Antibody side chains at the surface of a phage recombinase

We start with an antibody Fv that sits with loops from both chains against the strands and loops of its target, a predicted RecA/RadA-family phage recombinase from Alphaproteobacteria. Every structure and binding outcome here is computed, not measured.

Target sequence: MKNYVQPGEHLTLTMAAAVVSGQLVRVGSIVGVAQGNAAEGEDVVLVRRGVFDLPKTAAQAWTAGAKVYLTTEGDLTTTASGNTLIGVAVEAAANPSAIGRVLLDGAIR

Starting Fv: VH: QVQLQESGPGLVKPSQTLSLTCSFSGFSLDSLGVRIGWIRQPSGKGLEWLAHIKSKGSTEYNPSLKSRLTISKDTSKNQVSLKITSVTAADTAVYFCARDLLAGEFEFSWGQGTLVTVSS VL: DIQMTQSTSSLSASVGDRVTITCRASQSISNYLNWYQQKPGKAVKLLIYWASRLSSGVPSRFSGSGSGTDYTLTISSLQQEDFATYFCQQFQSYPFTFGQGTKLEIK

Predicted complex (target, then binder):
């Protein structure tokens, strides 16, 4: 294949604002976790797939396998309306709790 | 480089409203998952988390103080403010603002703190 | 609220000693715990996050361990600059809560 460039699980993109390693980042419809620190205008690798511990809506219990959506503020929720599906919960999370364990599937929605 | 700096009145009389401002640089509050909050430490005592505010203005407050706390932001000035109403001597403390990410290399980045004394 | 207890408020030690500071949660916090160092007039410094992960730029003599309700910060060979107050903090649920602190003093 002459047009194959890379696997795409990791993408190097230029940051519109400073980010730190482990931060969830959205670039248009691309959602990923920053693999390192970057200043505004610098490149960073975004990891699009994998299991991550990420901020969640506090007053919400999760069950393993529940669909997980990204809110505009970066908290993860099982509430679909107004939010973007990004993966699934890999284990239960309490109500209340601040962190949930999520498998990011790397799909564009 | 991430920097946060608190400013406040130093001295406040009982029953008045305490107002604090956090000025920050080196990051954007508009980034996903970024939060700025307030923590206080009475002299010789432990730390107490008070509140935080997120990029679109949603908030979390310590329930024990929620009725007296208001946190707000001014993104154009890179500032976050905290107000505590009806203060008493129990509100005398060093007040810190902090950035809280809870993801990745998960850090609270703290300001230097500002002392507020409640005294008549 | 999840209460965090550091049973020792003050601890005396000498340079070169191995020091252990403990922290207990009132319920399981699933390793959602940070350790901080505080010196007078200095910003609070993150040492350990997620119970056992060393923060960038922190010397390897610092380590964290524990699970469930019981967590430990260890300094393997105490240095002069390590005399400070150490706090644990849980971030499993709101409100986030801190231990009372353990002051490490020169013996």

Numbering runs sequentially along each chain. Binder residues carry VH or VL; unprefixed ones belong to the target. The first two VH loops gather around E73 and D75, the third rests against V20 and P55, and VL aromatics cover A98 and I99. Each mutant is made from the best design so far, the incumbent, and replaces it only by doing better.

1. We begin with VL Q92S, where glutamine hydrogen-bonds to A98, backbone to backbone. Predicted affinity roughly matches the incumbent's. Serine keeps that bond, which presumably needs little from the side chain.

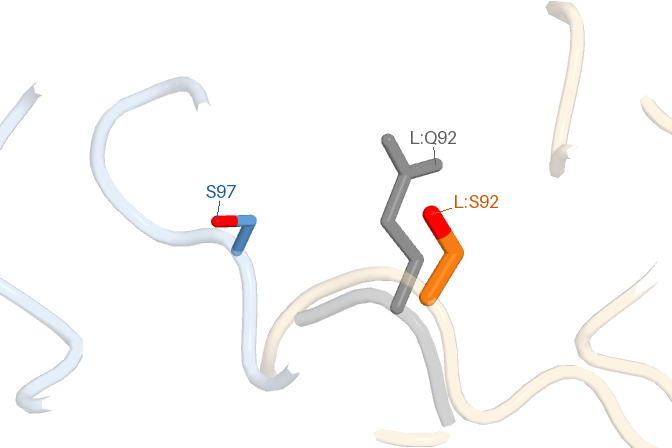
VL Q92S near S97, with the old side chain gray, the new one orange and the target blue. Here and below, any dashes link polar atoms that lie close in one sampled model; the description keeps to bonds found in a majority of the models.

2. VH K54H replaces a lysine that lies against E73 and forms a salt bridge with D75. This mutant is predicted to grip far worse. It finds no reliable pose; histidine, shorter and mostly neutral, probably cannot sustain the bridge.

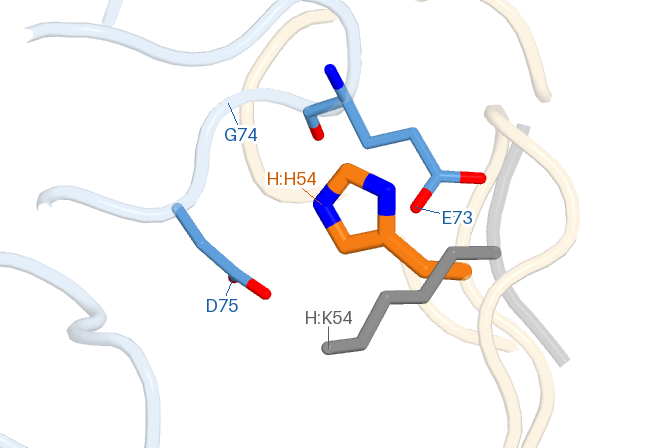
VH K54H laid onto the earlier pose, beside E73, G74 and D75.

3. VH E105G removes a glutamate touching S21. With this swap, affinity is expected to increase, and we have a new incumbent. Glycine makes no lasting contact, and VH A103 leaves P55, so contacts don't explain the gain. Perhaps the acid was costly at the interface.

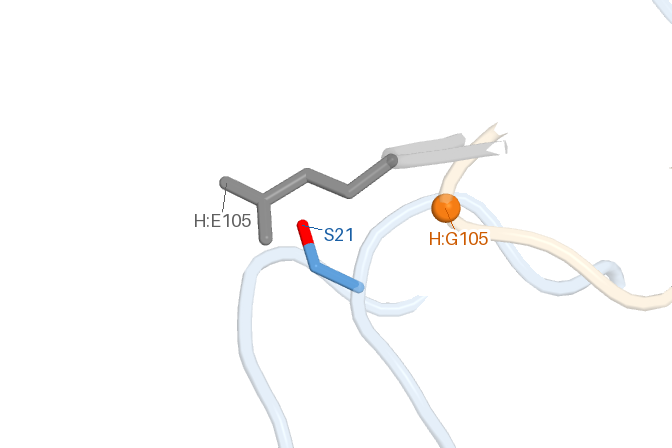
VH E105G beside S21.

4. VL F91Y adds a hydroxyl to a ring resting on I99. With it in place, the model engages the target less well. Tyrosine still meets I99, but VL W50 loses D53. The polar tip may fit poorly here.

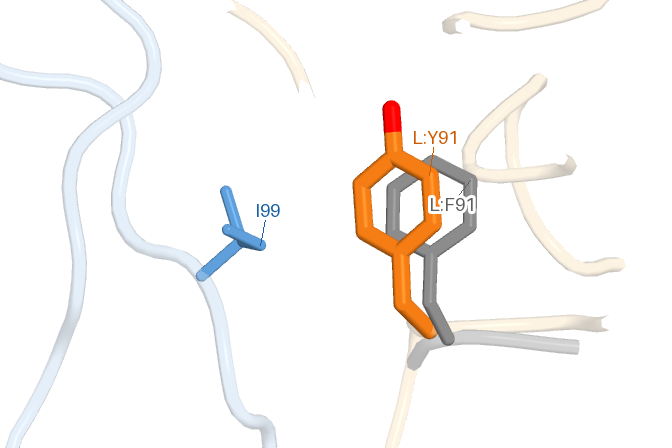
VL F91Y beside I99.

5. VH L102E puts an acid where leucine lies against P55. The binder is expected to bind much less tightly. No convincing pose emerges, plausibly because a charge replaces a greasy contact close to the acidic E73 and D75.

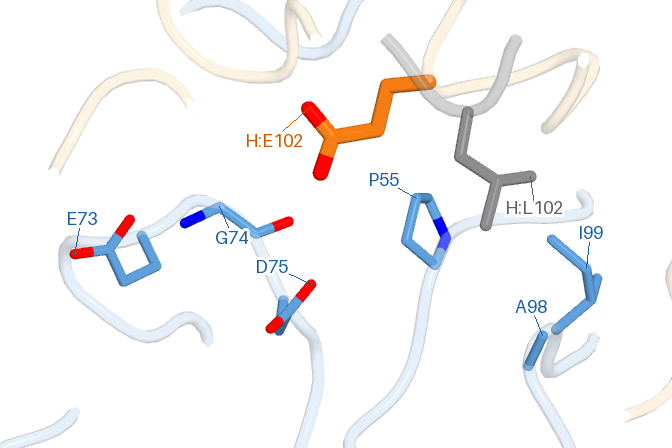
VH L102E with P55, E73, D75 and I99.

6. VH G105V revisits our new glycine, which has no stable partner. By prediction, the swap leaves binding about as tight, so glycine stays. Valine finds no partner either, although VH L101 gains Q23 and VH L102 gains G22 and Q23. Losing glutamate apparently mattered more than gaining flexibility.

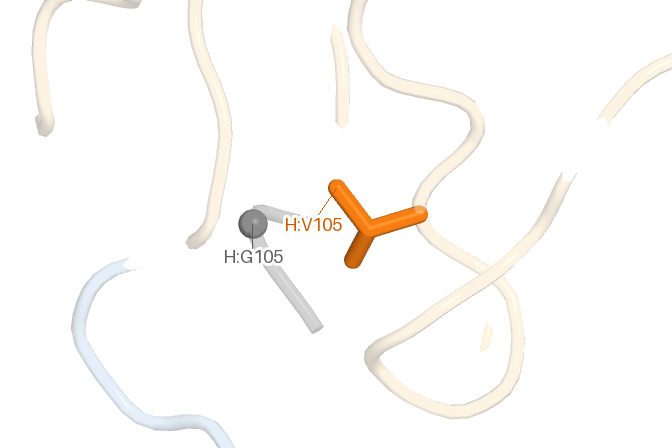
VH G105V, with the old binder laid onto the new pose.

7. VH K56D reverses the charge of a lysine that touches E73 and bonds to it through the backbone. Computed affinity falls far below the incumbent's. The pose becomes uncertain, and repulsion between aspartate and E73 is the likely cause.

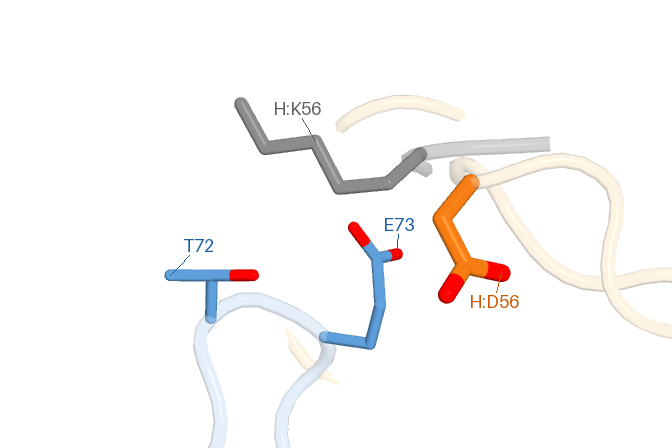
VH K56D beside T72 and E73.

8. Next door, VH G57H replaces a glycine whose backbone also bonds to E73. The modelled grip is worse. Histidine leans on E73 and VH S58 gains a bond to D75, but E73 loses its backbone bonds with this position, VH G33 and VH K56, and its contact with VH K54. The loop's shape may depend on glycine.

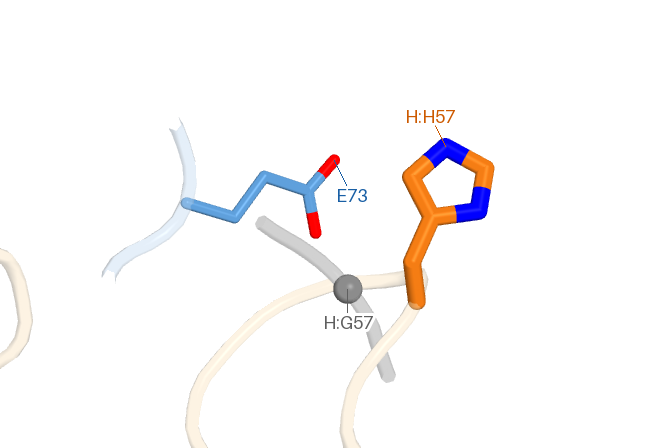
VH G57H near E73, with the old binder laid onto the new pose.

9. VH V34F enlarges a valine with no regular target contact. In that event, predicted affinity drops sharply. Phenylalanine makes none either, while VH L32 loses G74. That alone hardly explains the drop; perhaps the ring distorts the loop from within.

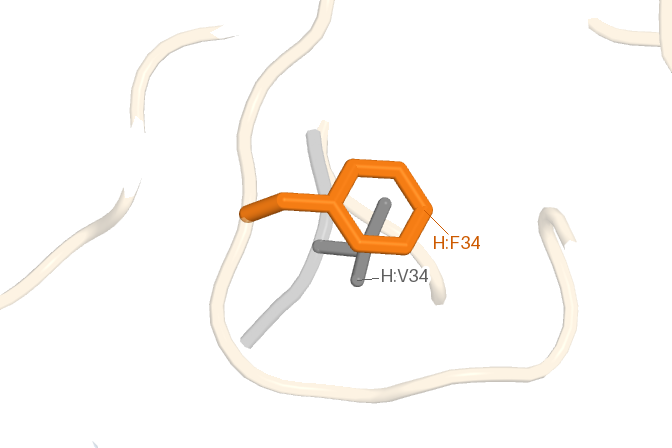
VH V34F, with the old binder laid onto the new pose.

10. VH G33Q adds a side chain where glycine pairs backbones with E73. The target is predicted to be engaged worse than by the incumbent. Yet glutamine keeps that bond, touches P55 and bonds to the backbones of L24 and G74. Crowding or backbone strain may outweigh the extra contacts.

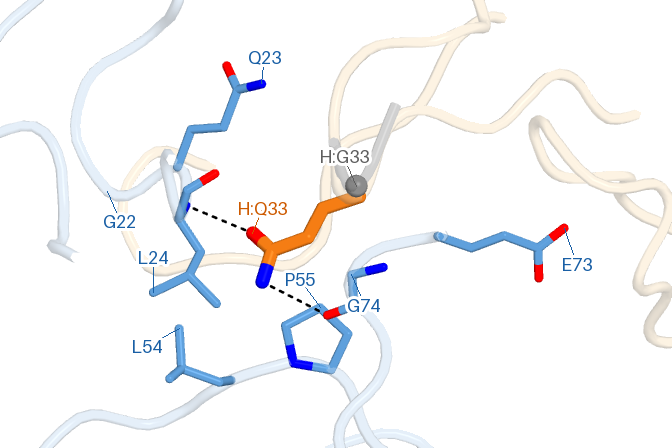
VH G33Q among L24, P55, E73 and G74.

11. VL F91E trades the ring on I99 for an acid. We expect this mutant to bind less tightly. Glutamate still reaches I99, but, as with tyrosine, a polar group seems a poor partner for that hydrocarbon.

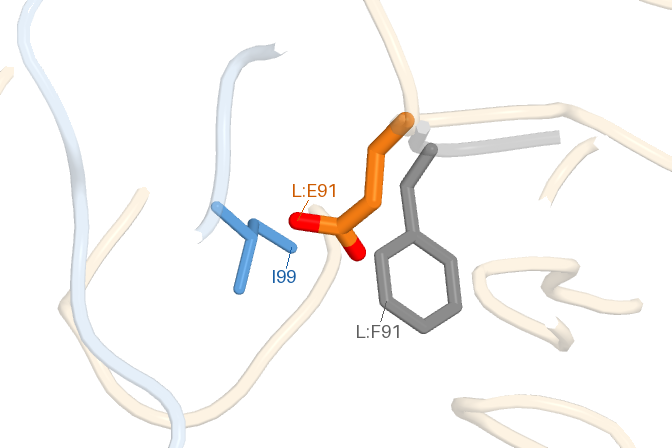
VL F91E beside I99.

12. VH G33R returns to the glycine paired with the backbone of E73. The calculation leaves this binder holding less tightly. Arginine reaches Q23 and bonds to the backbone of L24, but the E73 bond goes, and VH L32 loses G74. Again, a long side chain appears hard to accommodate.

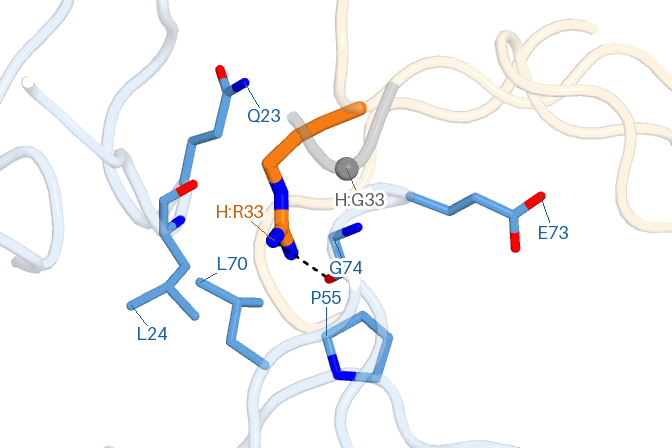
VH G33R among Q23, L24, E73 and G74.

13. VH S58R replaces a serine that bonds to E73 through both backbone and hydroxyl. Given this swap, affinity is predicted to decrease. Arginine forms salt bridges with E73 and D75 but gives up serine's bonds, suggesting that close fit counts for more than charge here.

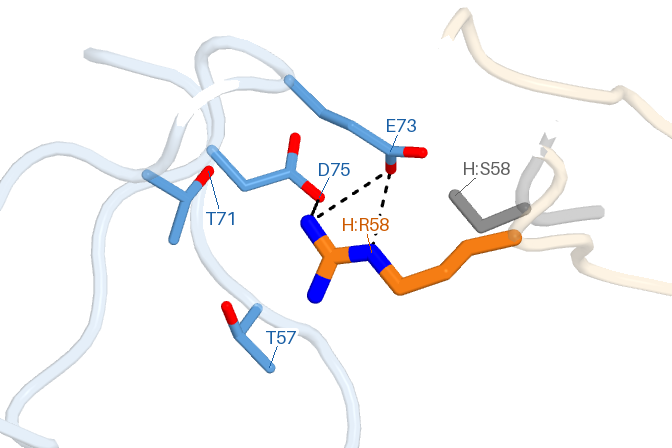
VH S58R with T57, T71, E73 and D75.

14. VL S30R changes a serine with no settled target contact. With arginine in place, modelled engagement improves, and this becomes the incumbent. The longer side chain forms a salt bridge with E91, which apparently outweighs the nearby positive charge of R101.

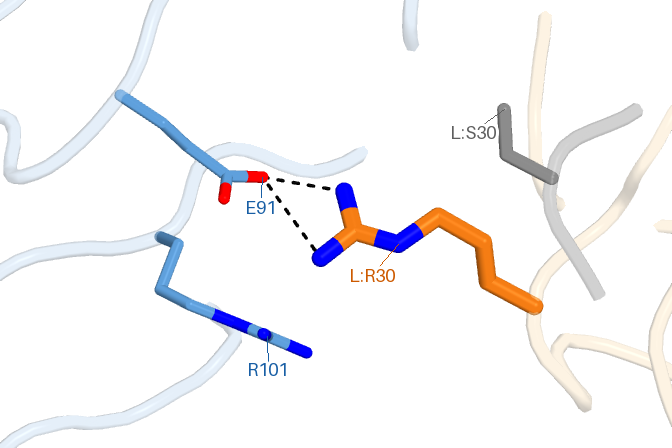
VL S30R with E91 and R101.

15. VH S58D puts an acid in place of the serine bonded to E73. Binding is expected to be less tight. The backbone bond survives, but the hydroxyl's bond is gone and VH F106 loses A98. Aspartate probably repels E73, and like arginine it cannot reproduce serine's fit.

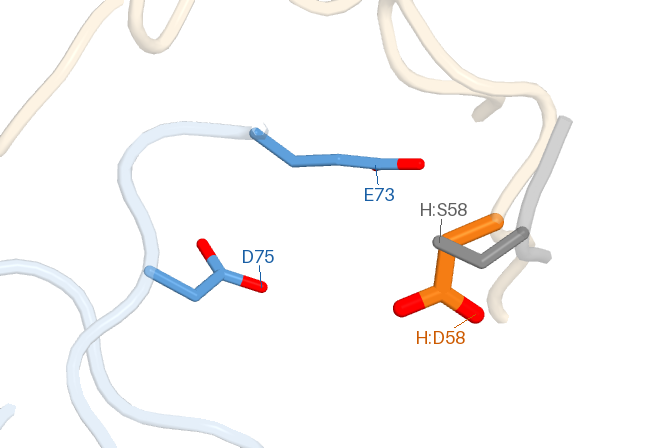
VH S58D beside E73 and D75.

16. VH L32F enlarges a leucine now resting on E73 and G74. In the prediction, it leaves the binder holding more tightly, so we carry it forward. The ring also reaches L70 and T72, while packing against D75 passes from VH K54 to VH L102. Broader coverage is the likely benefit.

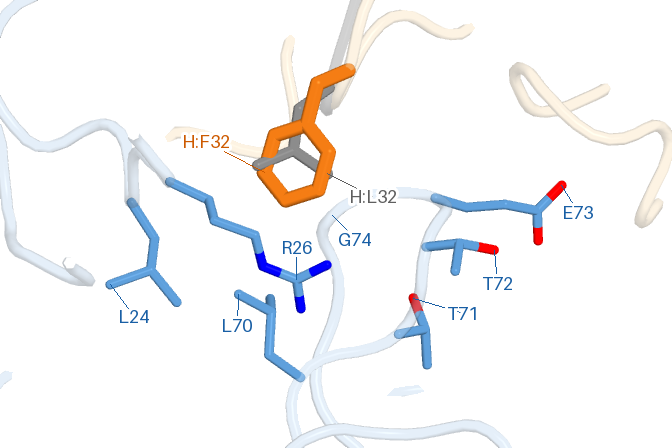
VH L32F with L70, T72, E73 and G74.

17. VL R53N removes a charge that has no persistent target partner. Computed affinity is about level with the incumbent's, so arginine stays. Asparagine also stays clear, and VH L102 loses D75 at little apparent cost.

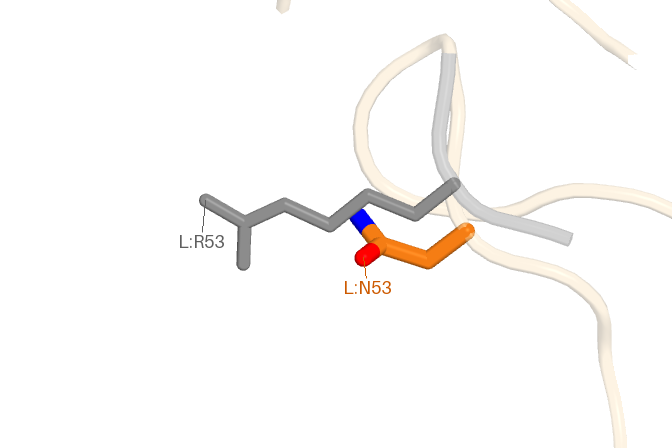
Close-up of VL R53N.

18. VH K56R exchanges the lysine lying against E73 for another base. The predicted grip is about the same, and we keep lysine. Arginine preserves both the packing and the backbone bond. Set beside aspartate, this suggests that charge matters more here than exact shape.

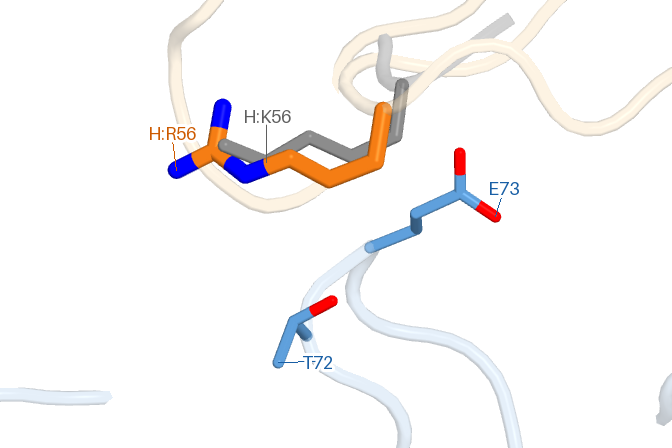
VH K56R beside T72 and E73.

The best design overall combines VH E105G, VL S30R and VH L32F. It is predicted to bind far better than the start, with a confidently modelled interface.

Final Fv: VH: QVQLQESGPGLVKPSQTLSLTCSFSGFSLDSFGVRIGWIRQPSGKGLEWLAHIKSKGSTEYNPSLKSRLTISKDTSKNQVSLKITSVTAADTAVYFCARDLLAGGFEFSWGQGTLVTVSS VL: DIQMTQSTSSLSASVGDRVTITCRASQSIRNYLNWYQQKPGKAVKLLIYWASRLSSGVPSRFSGSGSGTDYTLTISSLQQEDFATYFCQQFQSYPFTFGQGTKLEIK

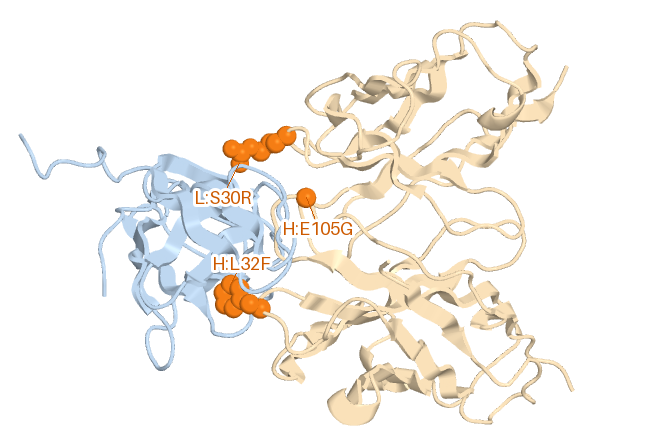
The final complex, with the target pale blue, the binder pale orange and the changed side chains as orange spheres.

So what does this target want? Around its acidic E73 and D75, the predictions favor lysine at VH 54, either lysine or arginine at VH 56, and small residues that hydrogen-bond at close range: glycine at VH 33 and VH 57, and serine at VH 58. They favor nonpolar cover nearby, with phenylalanine at VH 32 reaching L70, leucine at VH 102 on P55, and phenylalanine at VL 91 on I99. Arginine at VL 30 adds a partner for E91, and either glycine or valine serves at VH 105.

They argue against acids at VH 56, VH 58, VH 102 and VH 105, polar groups at VL 91, and added bulk at VH 33, VH 34, VH 57 or VH 58, even when the larger side chain brings new contacts.